Side-chain swaps in a minibinder against UbiX

The starting design is a 92-residue minibinder that lays its second and third helices against the flavin prenyltransferase UbiX from Eubacteriales.

Target sequence: MRIILGITGASGAVYGITLLEQLKLSGIETHLILSPWAAKTIALETRWTPEQVMALASYSYTANDLAAPVASGSFMHQGMVIAPCSMKTLASIAWGYSDNLITRAADVTIKERRPLILMIRETPLSAIHLENMLKLARLGVIIMPPVPSFYQHPETIEDLVLQTTGRVLDLLGIENSLVKRWGGTR

Starting binder: SKGLTPEQHAAEIQRLEDQLDVYTEEARAAEGSEEGQLEVKAKLDKIEVEELAAADTMEEFEGLGRMISDAIALVIKLLIQAIRAKAAAEGQ

Predicted starting complex, target first:
């Protein structure tokens, strides 16, 4: 199973890194694309270096490598996630402005009708942001802000990140135990 | 940054913010012009590189990042609208 992961410069690099770690633990072949802004966010926000994050993936690319296999519709994969997804990246995808490897791979993913998940971590949201999200949702793109679920009684920030990660794995059809399943009310 | 006082660094951040405001207004003024939007996009791409180099804290990075992302999002929208309007007119 192959998954493309894009990490952009929006705050919340931990979501991309944690997802990458969980995909690796599940034996998934990962294709990681880092934007230049993501490399800066990783260094400023976390204890990770960009190089350490790239080493977690099966394959890693920079956002300017438009010759990479993930840019082609003939590259078979079972889904793409952008976590976190910047508002610039959202706009580029929504309007078909595919000028870097992340947005090119996303455009191809939509065109080939494969799952695309955008983890939006921007607040407040402008009308431009909302318009772009609506355009993509109408194309079947999953817009997934990392909204915490408190009925699961999270105790740490890591609990919240793992909860969100587990939801992403569910949407990709990857078995996991990160999310407590709703068993109904008695 | 190496060699800058706190005051010099703050002035550099302010300069970048002021430039982004100017470019945003240029994009609004160039509405309907593919060429005008491409010129603004080139300026925004260049200043984005300067922002990446200038920001030393997450607060500065996030603040500048939000401004550049919003400006680029506006330009992308206006550029594609101009292209589509021209194509529609020529297809008639």
């Amino acid at each position: 199973m192959r998954i493309i992961l894009g990490i952009t410069g929006a705050s919340g690099a931990v979501y991309g890194i944690t997802l990458l770690e969980q995909l690796k633990l599940s034996g998934i072949e990962t294709h990681l694309i880092l934007s230049p802004w993501a490399a800066k966010t990783i260094a400023l926000e976390t204890r990770w270096t960009p190089e350490q994050v790239m080493a977690l993936a099966s394959y890693s690319y920079t956002a300017n490598d438009l010759a990479a296999p993930v840019a082609s519709g003939s590259f078979m994969h079972q889904g793409m996630v952008i976590a976190p997804c910047s508002m610039k990246t959202l706009a580029s995808i929504a309007w078909g402005y595919s000028d870097n490897l992340i947005t090119r791979a996303a455009d191809v993913t939509i065109k080939e009708r494969r799952p695309l998940i955008l983890m939006i971590r921007e607040t407040p949201l402008s009308a431009i942001h909302l318009e772009n999200m609506l355009k993509l949702a109408r194309l079947g793109v999953i817009i997934m802000p990392p909204v915490p679920s408190f009925y699961q009684h999270p105790e740490t920030i890591e609990d919240l990140v793992l909860q969100t990660t587990g939801r992403v794995l569910d949407l990709l059809g990857i078995e996991n135990s990160l999310v407590k399943r709703w068993g109904g009310t008695r | 940054s190496k060699g800058l006082t706190p005051e010099q660094h703050a002035a550099e951040i302010q300069r970048l913010e002021d430039q982004l405001d100017v470019y945003t207004e240029e994009a609004r003024a160039a509405e309907g012009s593919e060429e005008g939007q491409l010129e603004v996009k080139a300026k925004l791409d260049k200043i984005e590189v300067e922002e990446l180099a200038a920001a030393d804290t997450m607060e500065e990075f996030e603040g500048l990042g939000r401004m550049i992302s919003d400006a680029i999002a506006l330009v992308i929208k206006l550029l594609i609208q101009a292209i589509r309007a021209k194509a529609a007119a020529e297809g008639q």

At one end of the interface, binder Glu48, Glu51, Leu52, Met58 and Phe61 gather around the target helix carrying Trp37, Lys40 and Leu44. At the other, binder Ile76, Lys77, Ile80, Gln81 and Arg84 surround target Trp95. Target Lys88 lies between these patches, and several salt bridges link the chains. Every structure and every effect on binding described here comes from computational prediction, with nothing measured.

Trial 1. E62R + R84M ranks far worse than the start. Binder Glu62 had a salt bridge with target Arg121, while binder Arg84 lay against target Trp95, near the like charge of Lys135. The variant cannot be placed reliably. Turning an attractive pair into two facing arginines is a plausible cause, although the swaps are not tested separately.

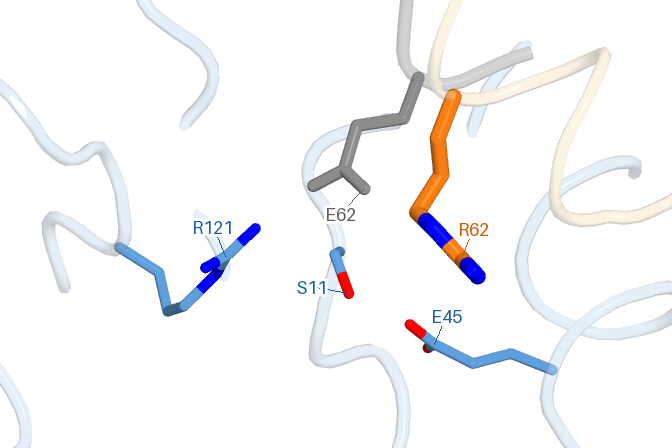
E62R overlaid on the earlier pose, with the old side chain in gray, the new one in orange and target Ser11, Glu45 and Arg121 in blue. Only one of the repeated predictions is pictured each time, with dashes for its possible hydrogen bonds; the discussion ignores those that don't recur across predictions.

Trial 2. E48I + D70H is predicted to be strongly deleterious. Glu48, on the binder's second helix, had a hydrogen bond to target Trp37 and a salt bridge to Lys88, neither of which isoleucine can make. Binder Asp70 had a hydrogen bond to target His129. No dependable complex emerges, and either swap could be responsible.

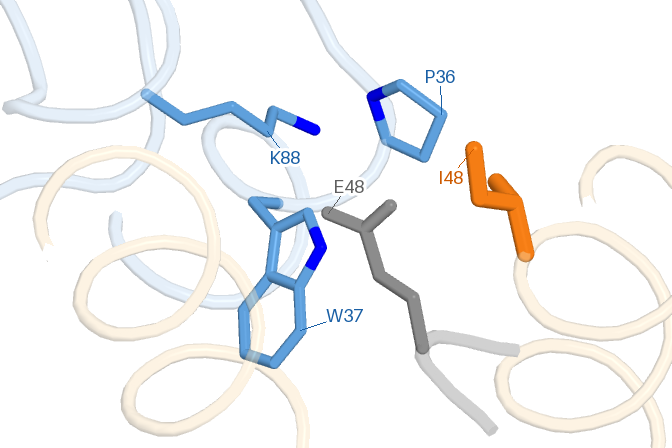
E48I overlaid on the earlier pose, with target Pro36, Trp37 and Lys88.

Trial 3. M58Q + F61A comes out far behind. Early in the binder's third helix, Met58 covered target Ser11, Thr41, Leu44 and Glu45, and Phe61 covered target Trp37, Lys40 and Leu44. Making one polar and cutting the other to a methyl probably removes too much hydrophobic contact, and the binder's position becomes uncertain.

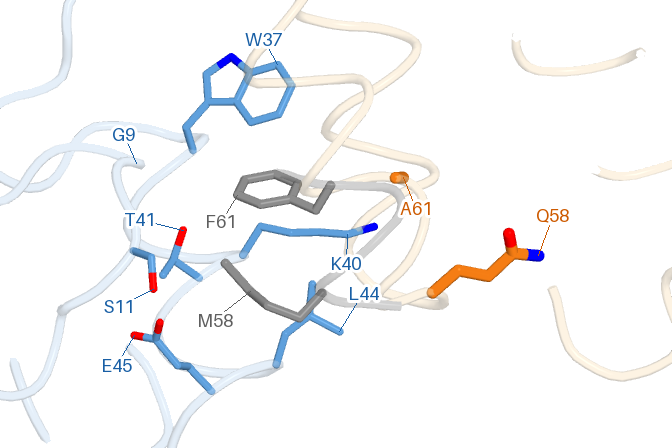
M58Q + F61A on the earlier pose, with target Ser11, Trp37, Lys40, Thr41 and Leu44.

Trial 4. E48D + S69I ranks much worse. Aspartate keeps the charge at binder position 48 but may be too short for target Trp37 and Lys88. Binder Ser69 only grazed target Met87 and Lys88, where a branched isoleucine might crowd. Without a trustworthy pose, both explanations stay open.

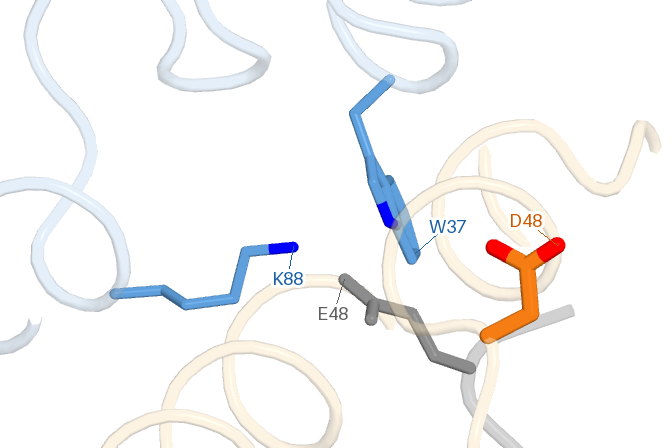
E48D superimposed on the earlier pose, beside target Trp37 and Lys88.

Trial 5. K77I alone falls far behind in the prediction. Binder Lys77 did two jobs, resting on target Trp95 and pairing with Glu131. Isoleucine has neither its reach nor its charge, which may be why the variant finds no clear placement.

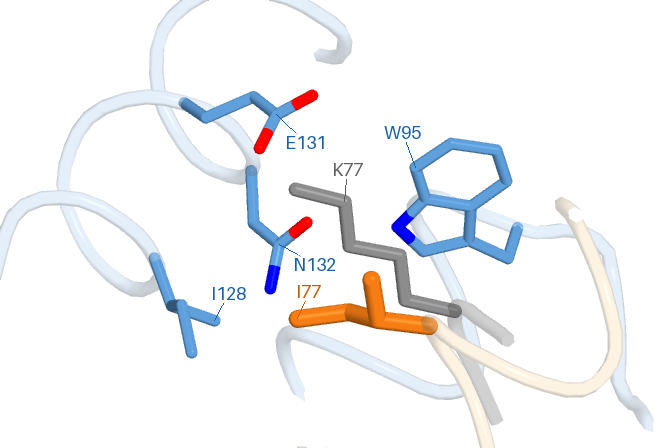
K77I on the earlier pose, with target Trp95, Ile128, Glu131 and Asn132.

Trial 6. I72W is predicted to be highly deleterious, so the start remains the best design so far. Ile72, midway along the binder's third helix, leaned on target Lys88. This sequence may struggle to accommodate a much larger indole there, but the modelled complex is too uncertain to show why.

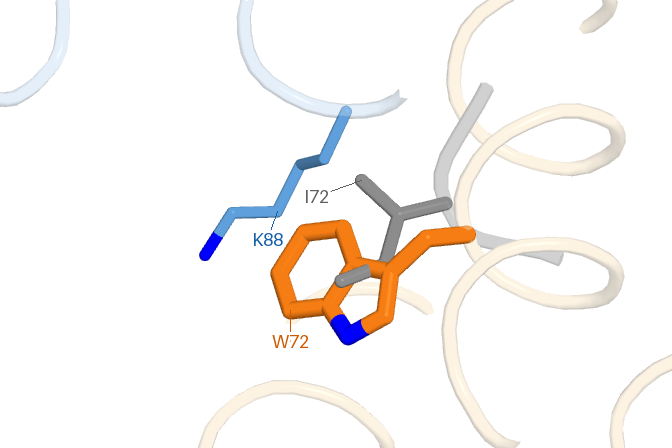
I72W overlaid on the earlier pose, next to target Lys88.

Trial 7. F61L + I68F ranks better, and both swaps carry forward. Binder Leu61 keeps the contacts with target Trp37, Lys40 and Leu44 and adds Thr41. Binder Ile68 had no consistent partner, whereas Phe68 lies against target Lys88, which binder Glu48 stops packing against. Binder Ser69 and Ile76 also gain contact with target Met87 and Ala91, respectively. Broader packing probably helps, though neither swap can claim the credit alone.

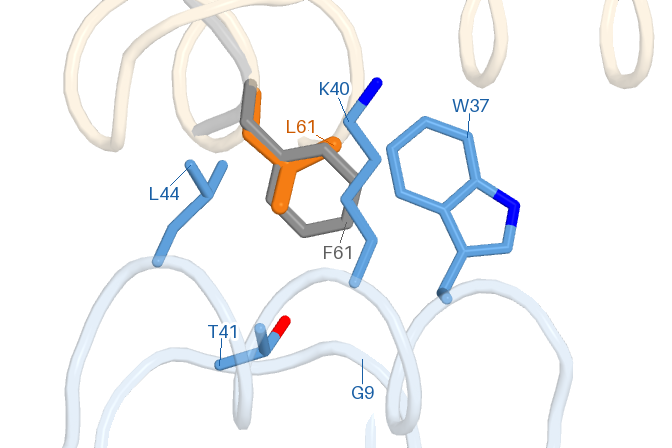
F61L among target Trp37, Lys40, Thr41 and Leu44.

Trial 8. E51I + I80M comes out ahead and becomes the best design so far. Binder position 51 still meets target Trp37, and position 80 still meets target Trp95. A nonpolar isoleucine and a flexible methionine may fit these rings better. Binder Phe68 now reaches target Trp37 too, while binder Glu48 loses its hydrogen bond to that ring. Binder Leu61 and Ile76 let go of target Thr41 and Tyr97, respectively.

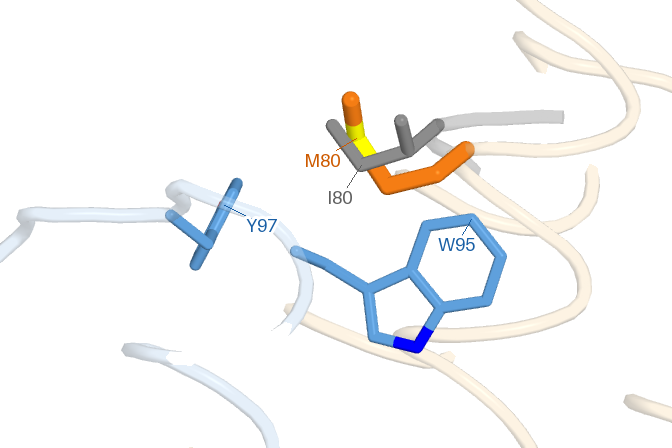
I80M beside target Trp95 and Tyr97.

Trial 9. L52F + M80I ranks worse and is set aside. Binder Phe52 keeps leucine's contacts with target Pro36 and Trp37 and the backbone hydrogen bond to Lys40, but no longer packs against that lysine. Binder Ile80 still touches target Trp95, and binder Ile76 regains target Tyr97. A poorer fit at either swapped position could explain the drop.

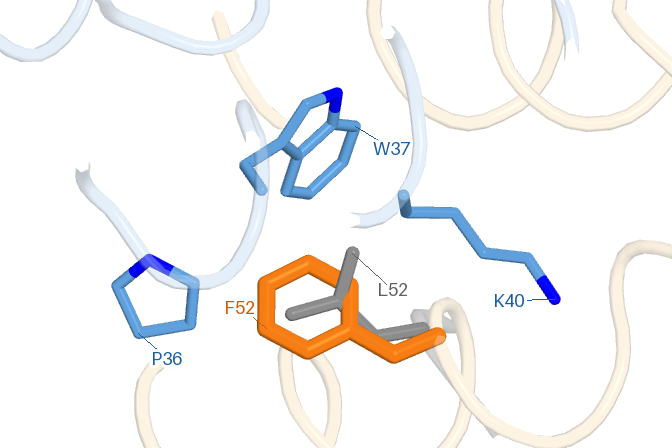
L52F with target Pro36, Trp37 and Lys40.

Trial 10. L52A + M58L lands far behind. Alanine at binder position 52 is unlikely to span target Pro36, Trp37 and Lys40 as leucine did. At binder position 58, a branched leucine may not follow methionine's path between target Ser11, Thr41, Leu44 and Glu45. There is no reliable structure to distinguish these possibilities.

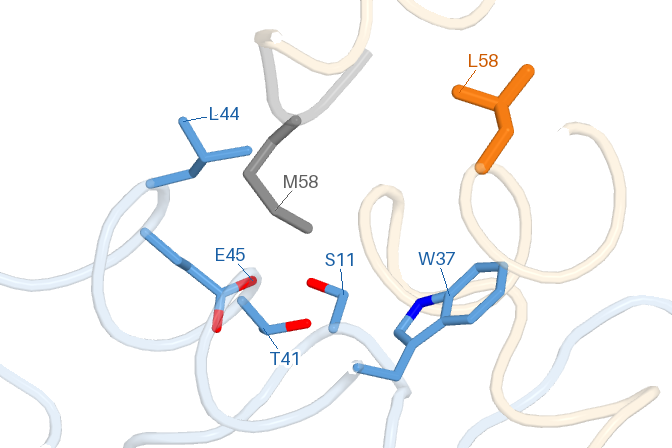
M58L on the earlier pose, with target Ser11, Trp37, Thr41, Leu44 and Glu45.

Trial 11. A53S + D56K is predicted to be strongly deleterious. Binder Ala53, in the second helix, had no lasting contact with the target, and Asp56, in the following loop, only brushed target Leu44. The variant has no well-defined pose, which these sparse contacts do not explain.

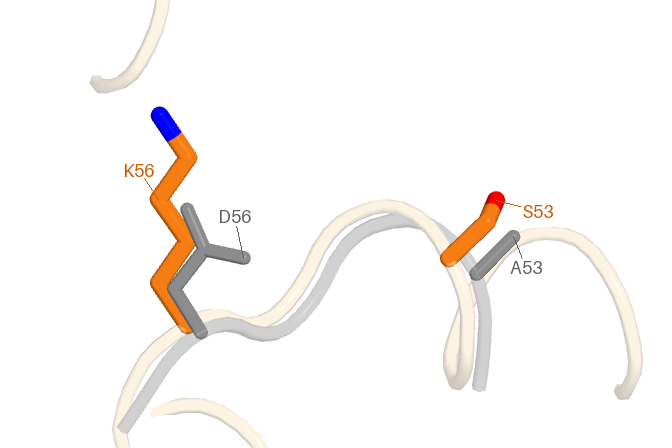
A53S + D56K on the earlier pose, with no target residue near enough to draw.

Trial 12. M80I by itself ranks far worse. Binder Met80 rested on target Trp95, and with isoleucine the complex becomes uncertain, suggesting that an unbranched chain suits this ring better here. The size of the drop is unexplained, since Ile80 allows a defined pose in both the start and trial 9.

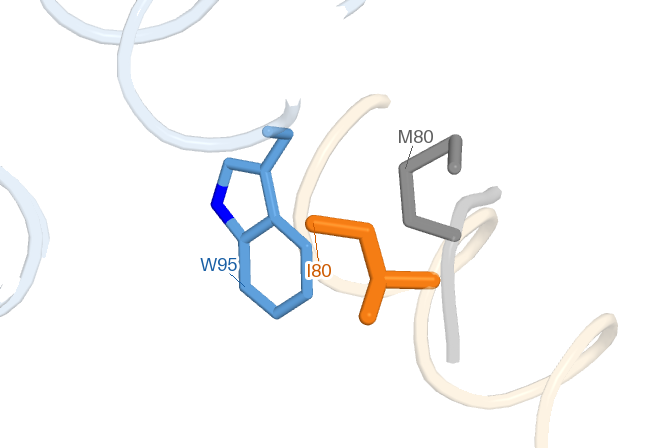
M80I superimposed on the earlier pose, beside target Trp95.

Trial 13. D56Y + K77W is predicted to be about neutral and is not kept. Binder Tyr56 skims target Leu44, as aspartate did. Binder Trp77 gives up the salt bridge to target Glu131 but retains Trp95 and adds Ile128, so extra packing may offset the lost charge in a way isoleucine could not in trial 5. Elsewhere, binder Glu48 recovers its hydrogen bond to target Trp37, and binder Leu79 leaves target Tyr97.

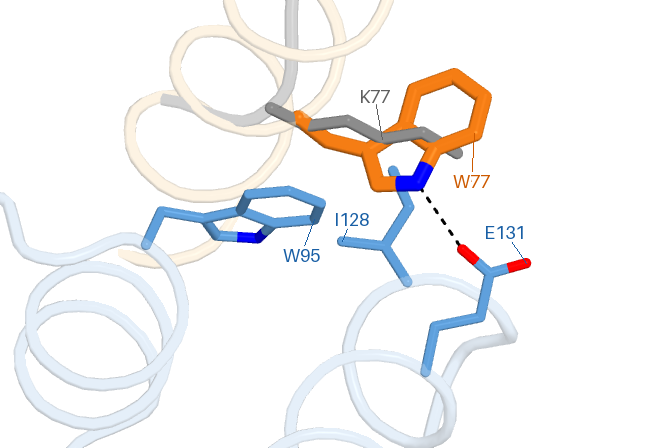
K77W with target Trp95, Ile128 and Glu131.

Trial 14. With K41R + A55I, the design comes out far behind. Binder Lys41 lay along target Tyr97 and paired with Asp99, while the backbone of binder Ala55 hydrogen-bonded to target Lys40. Arginine's broader head or isoleucine's bulk in the loop could disturb these arrangements, but no credible pose is available to check.

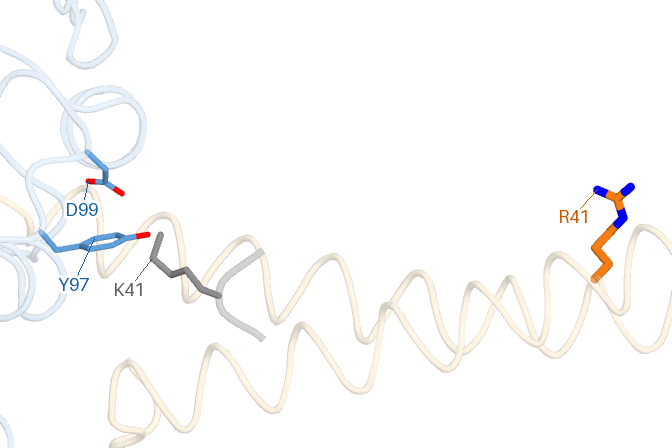
K41R overlaid on the earlier pose, with target Tyr97 and Asp99.

Trial 15. G65W + L79Y ranks much worse. On the binder's third helix, Gly65 made only glancing contact with target Trp37, and Leu79 sat against target Tyr97. Both swaps add aromatic bulk, so crowding is a reasonable guess for why the binder no longer settles into a clear position.

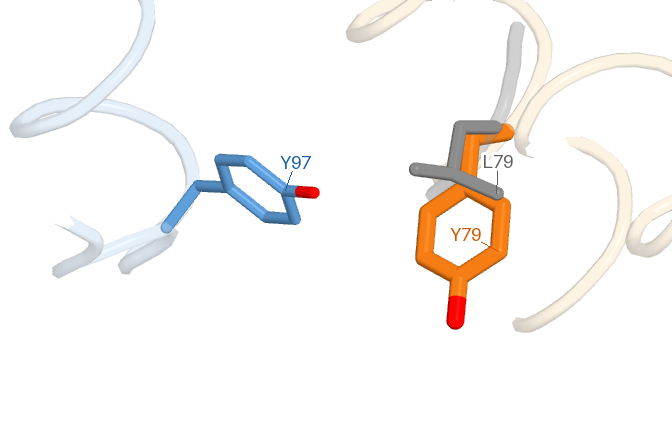
L79Y on the earlier pose, next to target Tyr97.

Trial 16. S69D is predicted to be beneficial and carries forward. Binder Ser69 simply touched target Met87, whereas Asp69 hydrogen-bonds to its backbone and packs against both Met87 and Lys88. A carboxylate plausibly suits a backbone amide with a lysine next door. Binder Glu48 also regains its hydrogen bond to target Trp37, and binder Ile76 its contact with target Tyr97.

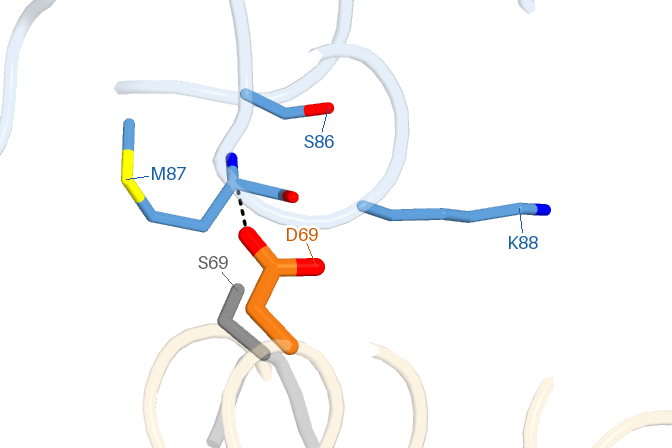
S69D beside target Ser86, Met87 and Lys88.

Trial 17. L61S + D70R falls far behind the best design so far. Serine offers little to replace binder Leu61's packing against target Trp37, Lys40 and Leu44. Arginine reverses the charge where binder Asp70 hydrogen-bonded to target His129. Either change could account for the lack of a dependable complex.

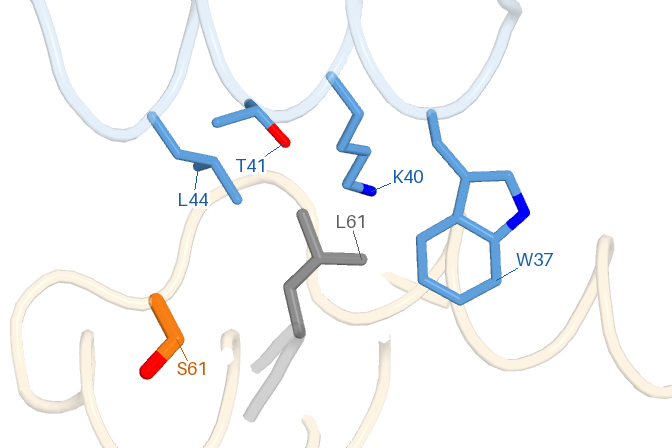
L61S on the earlier pose, with target Trp37, Lys40, Thr41 and Leu44.

Trial 18. R66Y + I72W comes out ahead, and both swaps are kept. Binder Tyr66 stays against target Glu122 but loses arginine's salt bridge to it and the hydrogen bond to the target's Thr123 backbone. Binder Trp72 keeps target Lys88, adds Tyr97 and hydrogen-bonds to Ser92. Binder Lys41 gains a hydrogen bond to target Tyr97, while binder Ile76 loses target Ala91. Since I72W alone ranked far worse in trial 6, its effect seems to depend on Tyr66, the swaps kept in between, or both.

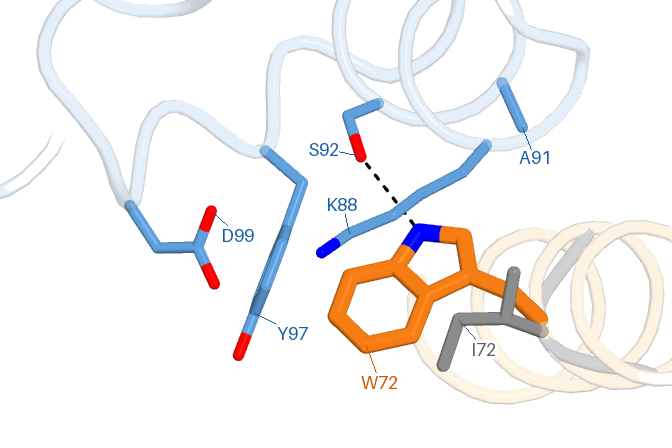
I72W among target Lys88, Ala91, Ser92, Tyr97 and Asp99.

The top-ranked design in the series carries E51I + F61L + R66Y + I68F + S69D + I72W + I80M. It ranks far better than the start, and its interface is predicted with confidence.

Final binder: SKGLTPEQHAAEIQRLEDQLDVYTEEARAAEGSEEGQLEVKAKLDKIEVEILAAADTMEELEGLGYMFDDAWALVIKLLMQAIRAKAAAEGQ

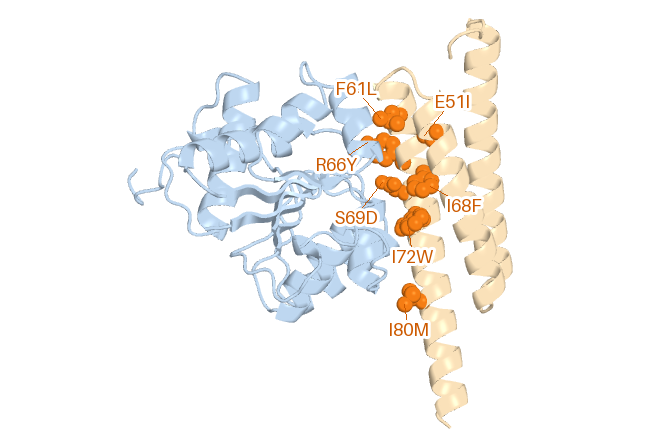
The final complex, with the target in pale blue, the binder in pale orange and side chains that differ from the start as orange spheres.

The predictions favor nonpolar cover for the target's two interface tryptophans. Around target Trp37 and its helix, that means binder Ile51, Leu52, Met58 and Leu61, with Phe68 spanning to target Lys88. At target Trp95, it means binder Ile76, a flexible Met80 and a long side chain at position 77, either a lysine that pairs with target Glu131 or possibly a tryptophan that reaches target Ile128.

Between these patches, the favored design uses binder Asp69 to meet the backbone of target Met87 and, given suitable neighbors, binder Trp72 to reach target Ser92 and Tyr97. It also retains binder Lys41, Glu48, Glu62 and Asp70 opposite target Asp99, Lys88, Arg121 and His129, respectively, while the salt bridge to target Glu122 appears dispensable.

The predictions disfavor isoleucine at binder positions 77 and 80, each tested alone. Paired swaps argue less directly against reversing the charge of binder Glu62 or Asp70, shortening or neutralizing Glu48, placing small or polar residues at 52, 58 and 61, and adding bulk at 65 and 79.